# Side-chain replacements in a minibinder against PyrR

The target was the bifunctional protein PyrR from Pseudomonas fluorescens. Its site combined a helical face with neighboring loops and a short stretch of strand, presenting hydrophobic side chains among charged ones.

Target sequence: MSLPNPAALISQMAADLNAHLAQRAISEPRFIGIRTGGVWVAQALLEALGSDSPLGTLDVSFYRDDFSQNGLHPQVRPSELPFEIEGQHLVLIDDVLMSGRTIRAALNELFDYGRPASVTLVCLLDLNAAELPIRPNVVGATLSLAAHERVKLSGPAPLQLELQDLAL

Starting minibinder, 85 residues: GEEDYYLFYKKDGGLYQYDYNTGEETFLADVKSKKQFDKLMLNYVADLMEEYDEKGNWYVELDFEYDPEDDNPVEVIFYEDDDDN

A model of the two together, with the target as the first chain:
Amino acid sequence: MSLPNPAALISQMAADLNAHLAQRAISEPRFIGIRTGGVWVAQALLEALGSDSPLGTLDVSFYRDDFSQNGLHPQVRPSELPFEIEGQHLVLIDDVLMSGRTIRAALNELFDYGRPASVTLVCLLDLNAAELPIRPNVVGATLSLAAHERVKLSGPAPLQLELQDLAL
Amino acid sequence: GEEDYYLFYKKDGGLYQYDYNTGEETFLADVKSKKQFDKLMLNYVADLMEEYDEKGNWYVELDFEYDPEDDNPVEVIFYEDDDDN
């Protein structure tokens, strides 16, 4: 399978995001990337938008399905939010939407800081395998993978998608 | 496609769910603060989303009304996907 080019996807996503925000009359969105790939995508997206908006980051690693199985010691890294959450219009960015659990965890953490007025969900890839009926508002590409396949984003420069075969 | 519409709100110190599809109001929990209301509400919304995931072909929109002087309700709307992209 040939994987899409992240740079081309991000250009498309920037245009789609602008249209989405304009339709909803959102003039001051606050950008938040989910560590680690989502932060990389968010940085590239802000560049494509020509925006100097500050970028927030969320670390939801303790909610992740399998962080202890990889032999890595989980590190709790503080989220960095250089803006208020309360009453704000958020753009929440992830790299690969797989199960929706990361998004649920991100929303739960954001609500610790305040009640947002809206959340626009952006992802580079949607694997259409969400355990929750969460659909991104802006998506780079939708992929169907075999059960033994996984896709991984590497970066930050250059951003590249890698197909991984988990069969043995 | 079809729409299923729910409202989560605070009344008399309690968190309530109103189901527009049936007209039923359900008490969910006592709440003592705005932050507790928001956190409990999000958990109950997540439970409702899991119910709709089991039905398949639904997606959700959340509307977080914001008024700093009020206990903001959350509208939850599930849309049935008709495979129209």

Target residues L107, F111, V119, P133 and I134 supplied nonpolar surface, while E86, R104, D112, R115, E131 and R135 supplied charge. The binder met them with its first helix and several loop residues.

All structures and binding outcomes described here came from computational prediction and were not measured. Each round made replacements in the template, meaning the best design so far, and was judged against it.

## Round 1: K39Q, F64E and Y66R

Together, K39Q, F64E and Y66R were expected to hurt. Binder K39 had formed a salt bridge with target D112, while the F64 and Y66 rings had rested on target residues including F111 and A117. No reliable pose emerged for the variant, but losing a charge pair and turning two rings into charged groups plausibly removed much of its support.

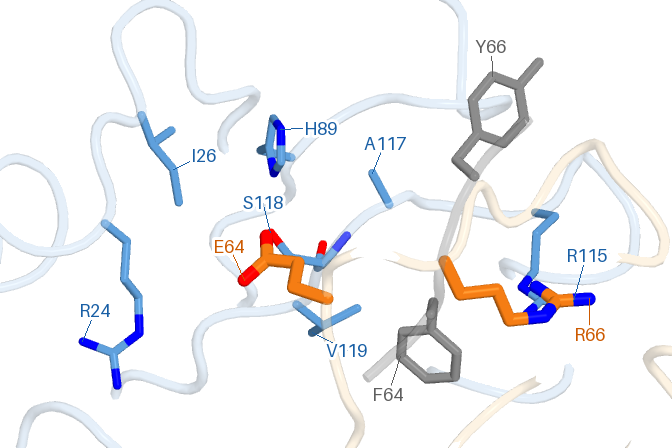
F64E and Y66R overlaid on the template pose, with old side chains gray, new ones orange, and target residues including R115, A117 and V119 blue. These views use one predicted model apiece and draw its polar contacts as dashes; the text follows the consensus of the predictions, so the two can differ.

## Round 2: W58L and E65Y

The variant carrying W58L and E65Y was expected to be a weaker binder. These loop positions had only grazed target P133 and R115, respectively. Such marginal contacts did not explain the result, and the new side chains could not be placed with confidence.

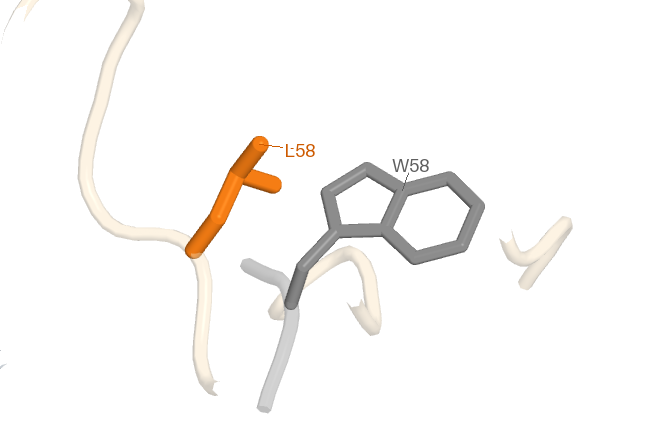
W58L in the binder, with no target residue near enough to be drawn.

## Round 3: K34W and V74D

Combining K34W with V74D was expected to hurt. Tryptophan could not preserve the salt bridge from binder K34 to target E86. Aspartate, a poor strand former, may also have unsettled the binder strand beside target R115, although the new geometry was uncertain.

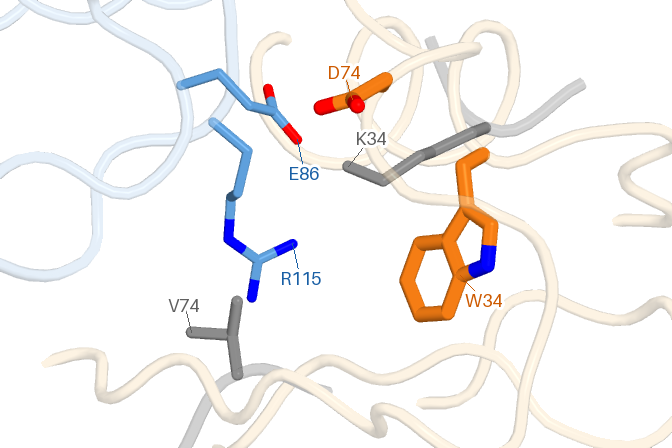
K34W and V74D laid onto the template pose, near target E86 and R115.

## Round 4: E50S and W58H

A weaker binder was expected from E50S and W58H. On the binder helix, E50 had paired with target R104, an interaction that short, neutral serine could not reproduce. That loss offered a likely explanation, though it was not separated from the loop replacement.

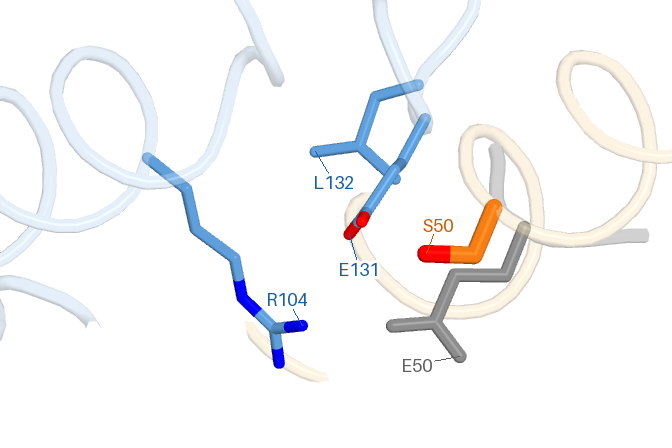
E50S on the template pose, with target R104, E131 and L132.

## Round 5: W58L and N72Y

W58L, now paired with N72Y, was expected to hurt. Binder N72 had hydrogen-bonded to target R115 through its backbone, which tyrosine could in principle also do. Every variant lacking W58 fared worse, hinting that this ring supported the binder's own structure, but it was never replaced alone.

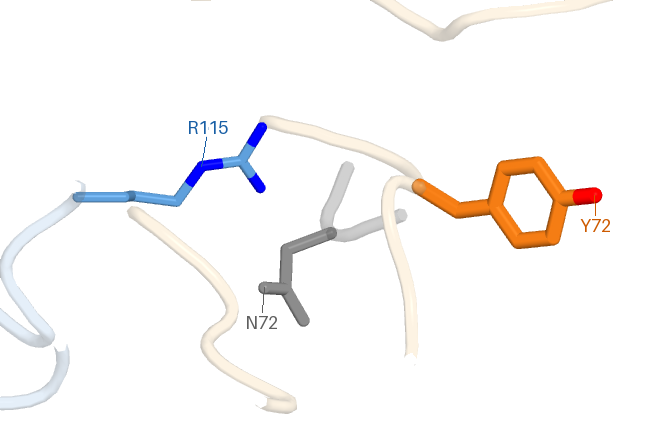
N72Y in a binder loop beside target R115.

## Round 6: Y52M and V74T

With Y52M and V74T, the design was expected to be a weaker binder. Helical Y52 had made only glancing contact with target P133, as had V74 with target R115. The contacts left this outcome unexplained.

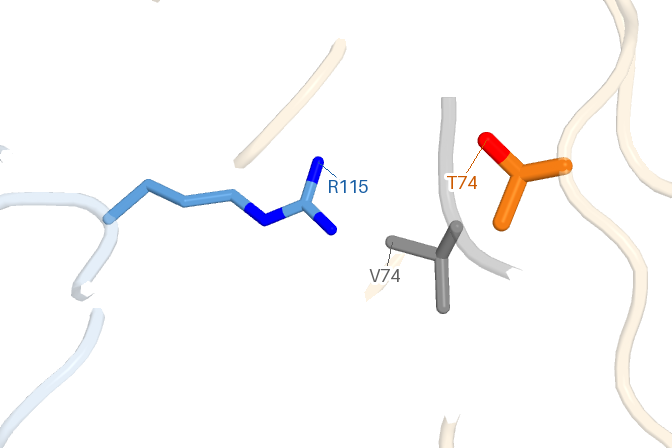
V74T in a binder strand, shown with target R115.

## Round 7: K35N and M49F

The helix replacements K35N and M49F were expected to hurt. Binder K35 had hydrogen-bonded to the backbone of target D112, and M49 had lain against target P133 and I134. Asparagine may have been too short, or phenylalanine too rigid for a surface that accommodated flexible methionine.

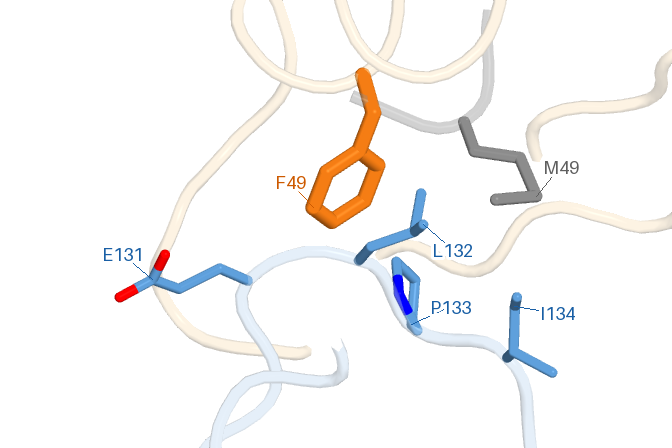
M49F beside the target loop from E131 to I134.

## Round 8: D38T and D81G

D38T and D81G were expected to yield a weaker binder. Each removed the acidic half of a salt bridge, D38 with target R115 and D81 with target R135. Leaving these arginines without their partners was a plausible cost, though its division between the two was unknown.

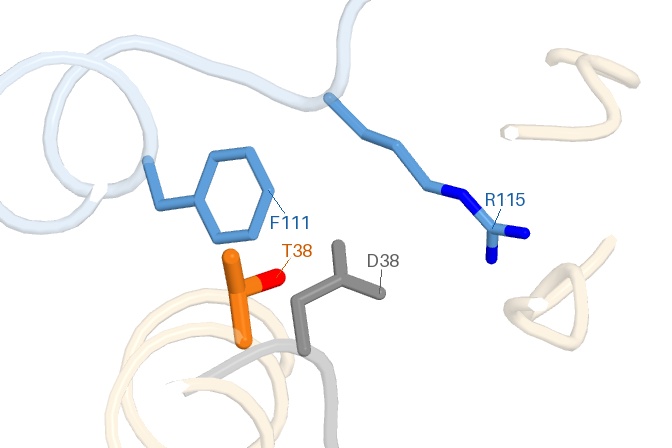
D38T with target F111 and R115.

## Round 9: K34M, L42I and Y52L

As a set, K34M, L42I and Y52L were expected to hurt. Methionine lacked the charge that had attracted target E86. Binder L42 had nestled against target L107 and F111, and isoleucine, branching closer to the backbone, may have fitted less well. No dependable model was available to check either idea.

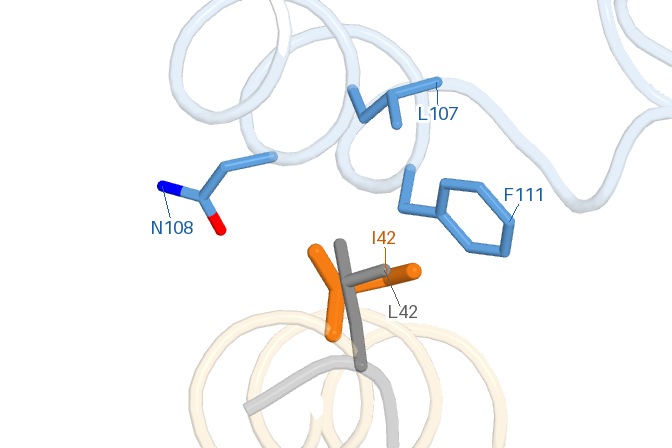
L42I facing target L107, N108 and F111.

## Round 10: F64I and Y66P

The loop variant with F64I and Y66P was expected to be a weaker binder. It gave up the ring that had covered target F111 and V119, along with the tyrosine that had hydrogen-bonded to target E86. Proline may also have distorted the loop.

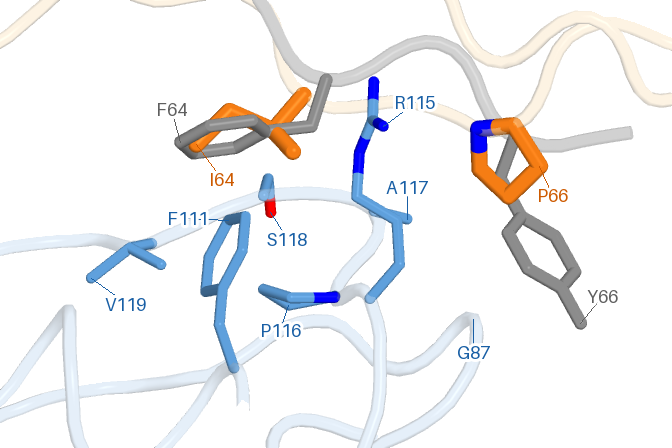
F64I and Y66P superimposed on the template pose, with target residues including G87, F111 and V119.

## Round 11: M41I and F64Y

Introducing M41I and F64Y was expected to hurt. Binder M41 had only brushed target F111 and R115, whereas F64 had occupied nonpolar surface. Either a β-branched residue in the helix or a hydroxyl on the ring could have been responsible, and the uncertain pose did not distinguish them.

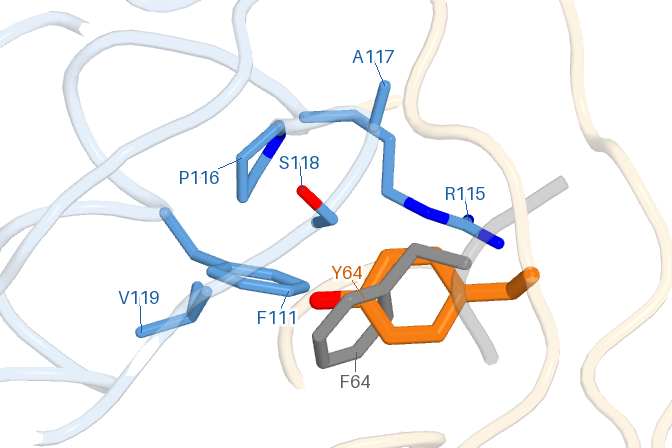
F64Y placed on the template pose, near target F111 and R115 through V119.

## Round 12: G13D and F64I

G13D with F64I was expected to give a weaker binder. Binder G13 had no consistent contact with the target, though its flexibility may have mattered to its loop. As in round 10, isoleucine perhaps covered target F111 and V119 less fully than phenylalanine.

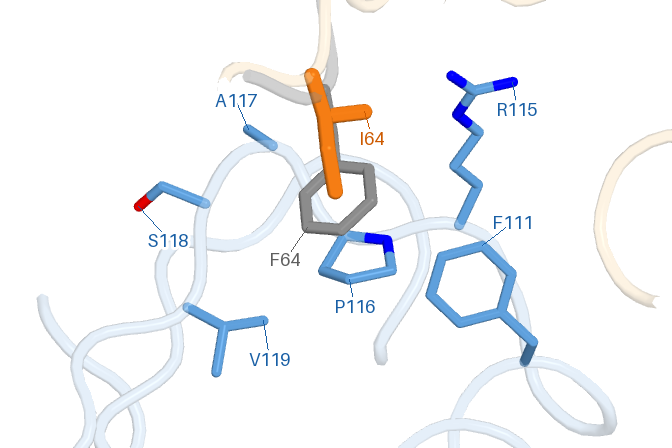
F64I among target residues including F111, A117 and V119.

## Round 13: K39R, E65D and Y66T

The combination of K39R, E65D and Y66T was expected to hurt. Arginine kept the positive charge, but its broader tip may not have matched lysine's fit among target N108, F111 and D112. Threonine probably lacked tyrosine's reach toward target E86 and G87.

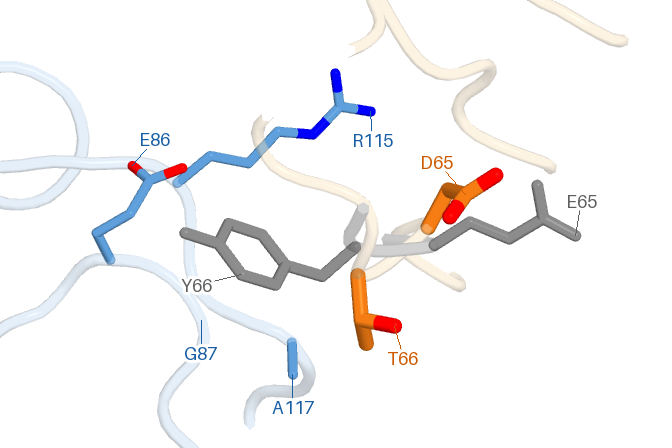
Y66T and E65D with target E86, G87, R115 and A117.

## Round 14: K35E and Y66E

Two new glutamates, K35E and Y66E, were expected to make a weaker binder. The original residues had touched target D112 and E86, respectively. Repulsion between acids was therefore a reasonable inference, although the variant had no trustworthy pose.

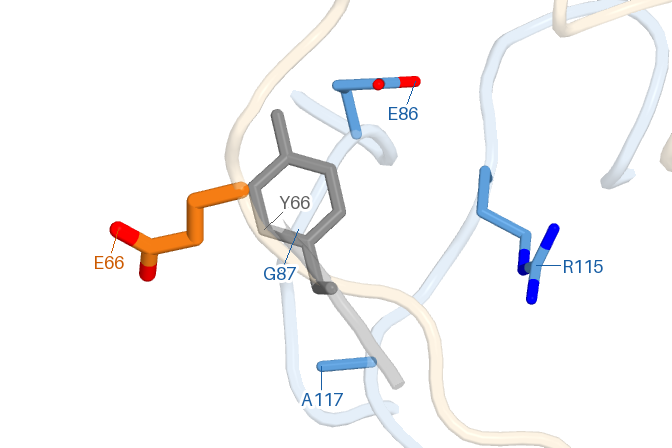
Y66E overlaid on the template pose, with target E86, G87, R115 and A117.

## Round 15: L42F and F64H

L42F and F64H were jointly expected to hurt, leaving the starting design as the template. Both positions had leaned on target F111. Phenylalanine may have crowded the space beneath the binder helix, while histidine offered the hydrophobic patch a smaller, more polar ring.

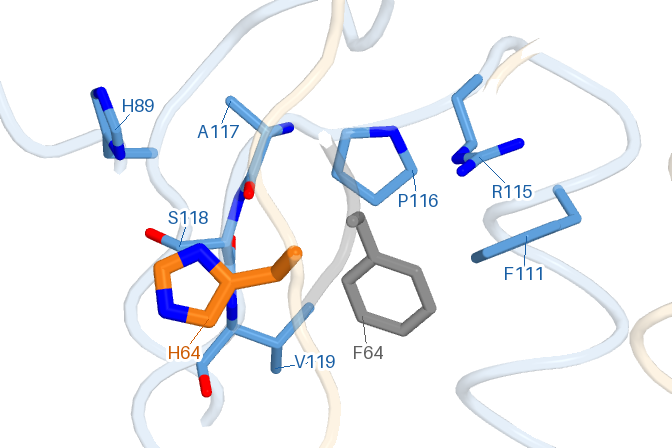
F64H on the template pose, amid target residues including H89, F111 and V119.

## Round 16: A46L, D53F and F64Y

The design with A46L, D53F and F64Y was expected to be a far stronger binder and became the template. Binder L46 kept alanine's contact with target R104 while offering more nonpolar surface. Where D53 had touched target E131 and L132, F53 spread from A130 to P133, and the loss of an acid may have relieved repulsion from E131.

Binder Y64 left target F111 and V119 for R115, P116 and A117, hydrogen-bonding to R115 and the P116 backbone. Elsewhere, binder E50 gained a salt bridge to target R101, while binder K39 and M49 lost some contacts. F64Y had also appeared in the unfavorable round 11, and no single replacement could be credited here.

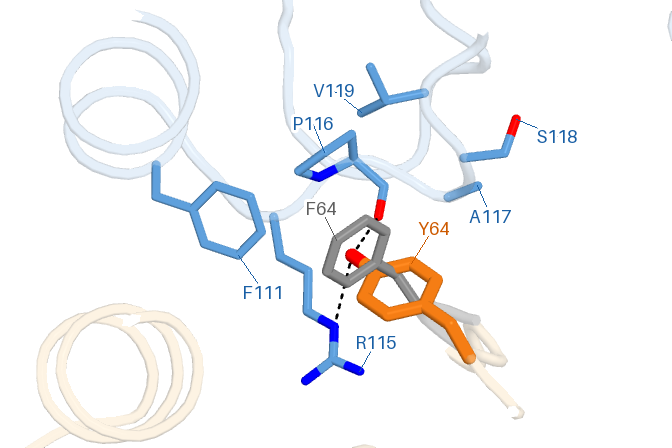
F64Y with target F111 and the segment from R115 to V119.

## Round 17: F53A and Y64F

On the new template, F53A and Y64F were expected to help, and both were carried forward. Binder A53 only skimmed the target loop that F53 had covered. The restored F64 gave up tyrosine's hydrogen bonds, returned to target F111 and formed a backbone hydrogen bond with target A117.

Binder M49 regained target I134, and binder V60 made a backbone hydrogen bond with target P133, although some contacts with target N108 and R104 disappeared. A large ring at binder position 53 thus seemed unnecessary. What phenylalanine and alanine shared was the absence of a negative charge.

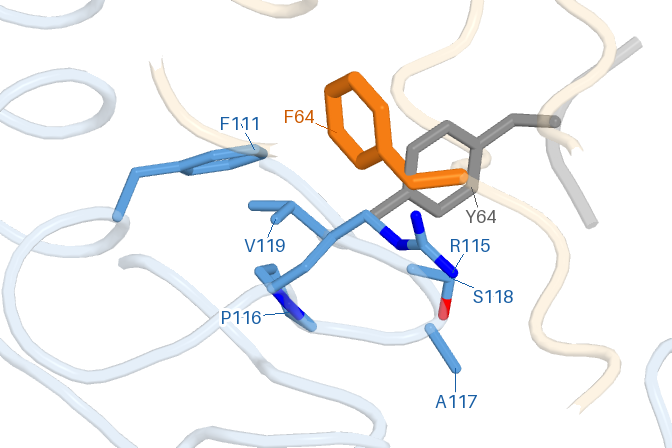
Y64F beside target residues including F111, R115 and A117.

## Round 18: K35G, L42Y and E50A

K35G, L42Y and E50A were expected to hurt greatly, so the template was kept. Binder K35 had held target D112, L42 had fitted against target L107, N108 and F111, and E50 had paired with target R104. The variant could not be positioned reliably. Glycine may have loosened the helix and tyrosine overfilled the contact, while alanine could form no salt bridge.

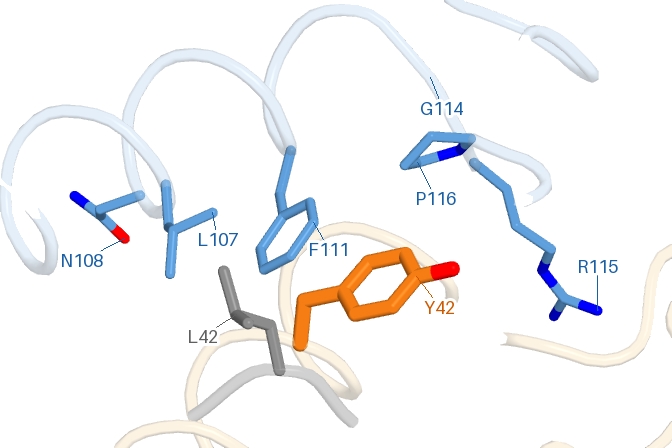
L42Y with target residues including L107, N108 and F111.

## The resulting design: A46L and D53A

The best design came from round 17 and had a confidently predicted interface. It was expected to be a far stronger binder than the start, from which it differed only by A46L and D53A. Neither replacement was tested alone.

Final sequence: GEEDYYLFYKKDGGLYQYDYNTGEETFLADVKSKKQFDKLMLNYVLDLMEEYAEKGNWYVELDFEYDPEDDNPVEVIFYEDDDDN

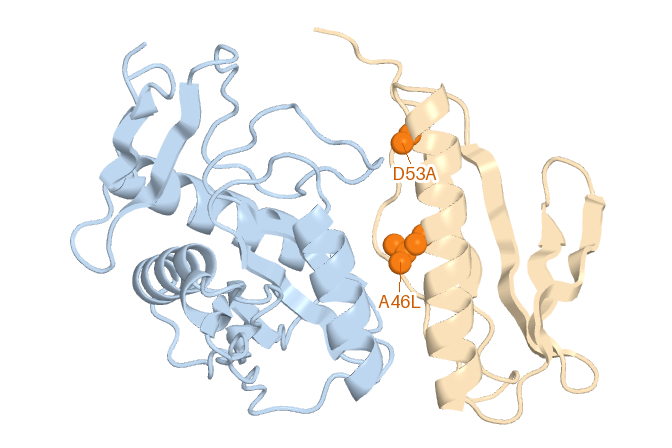
The whole final complex, with the target pale blue, the binder pale orange, and the side chains from A46L and D53A as orange spheres.

## What PyrR asked of a binder

The predictions favored a hydrophobic center, with binder L42, L62 and F64 covering target L107, F111 and V119, and flexible M49 against target P133 and I134. Backbone hydrogen bonds tied binder V60, L62 and F64 to target P133, V119 and A117. Along the binder helix, the preferred combination was leucine at 46, against target R104, and a small, uncharged residue at 53, near target E131.

Around this center, the models favored complementary charges: binder K34 and K39 opposite target E86 and D112, and binder D38, E50, E61 and D81 opposite target R115, R104, R24 and R135. They disfavored variants that removed the tested charge pairs, placed acids near target acids, changed the shape of binder L42, or stripped the rings from binder W58, F64 or Y66. Because replacements always came in groups, these preferences were firmer for combinations than for any one position.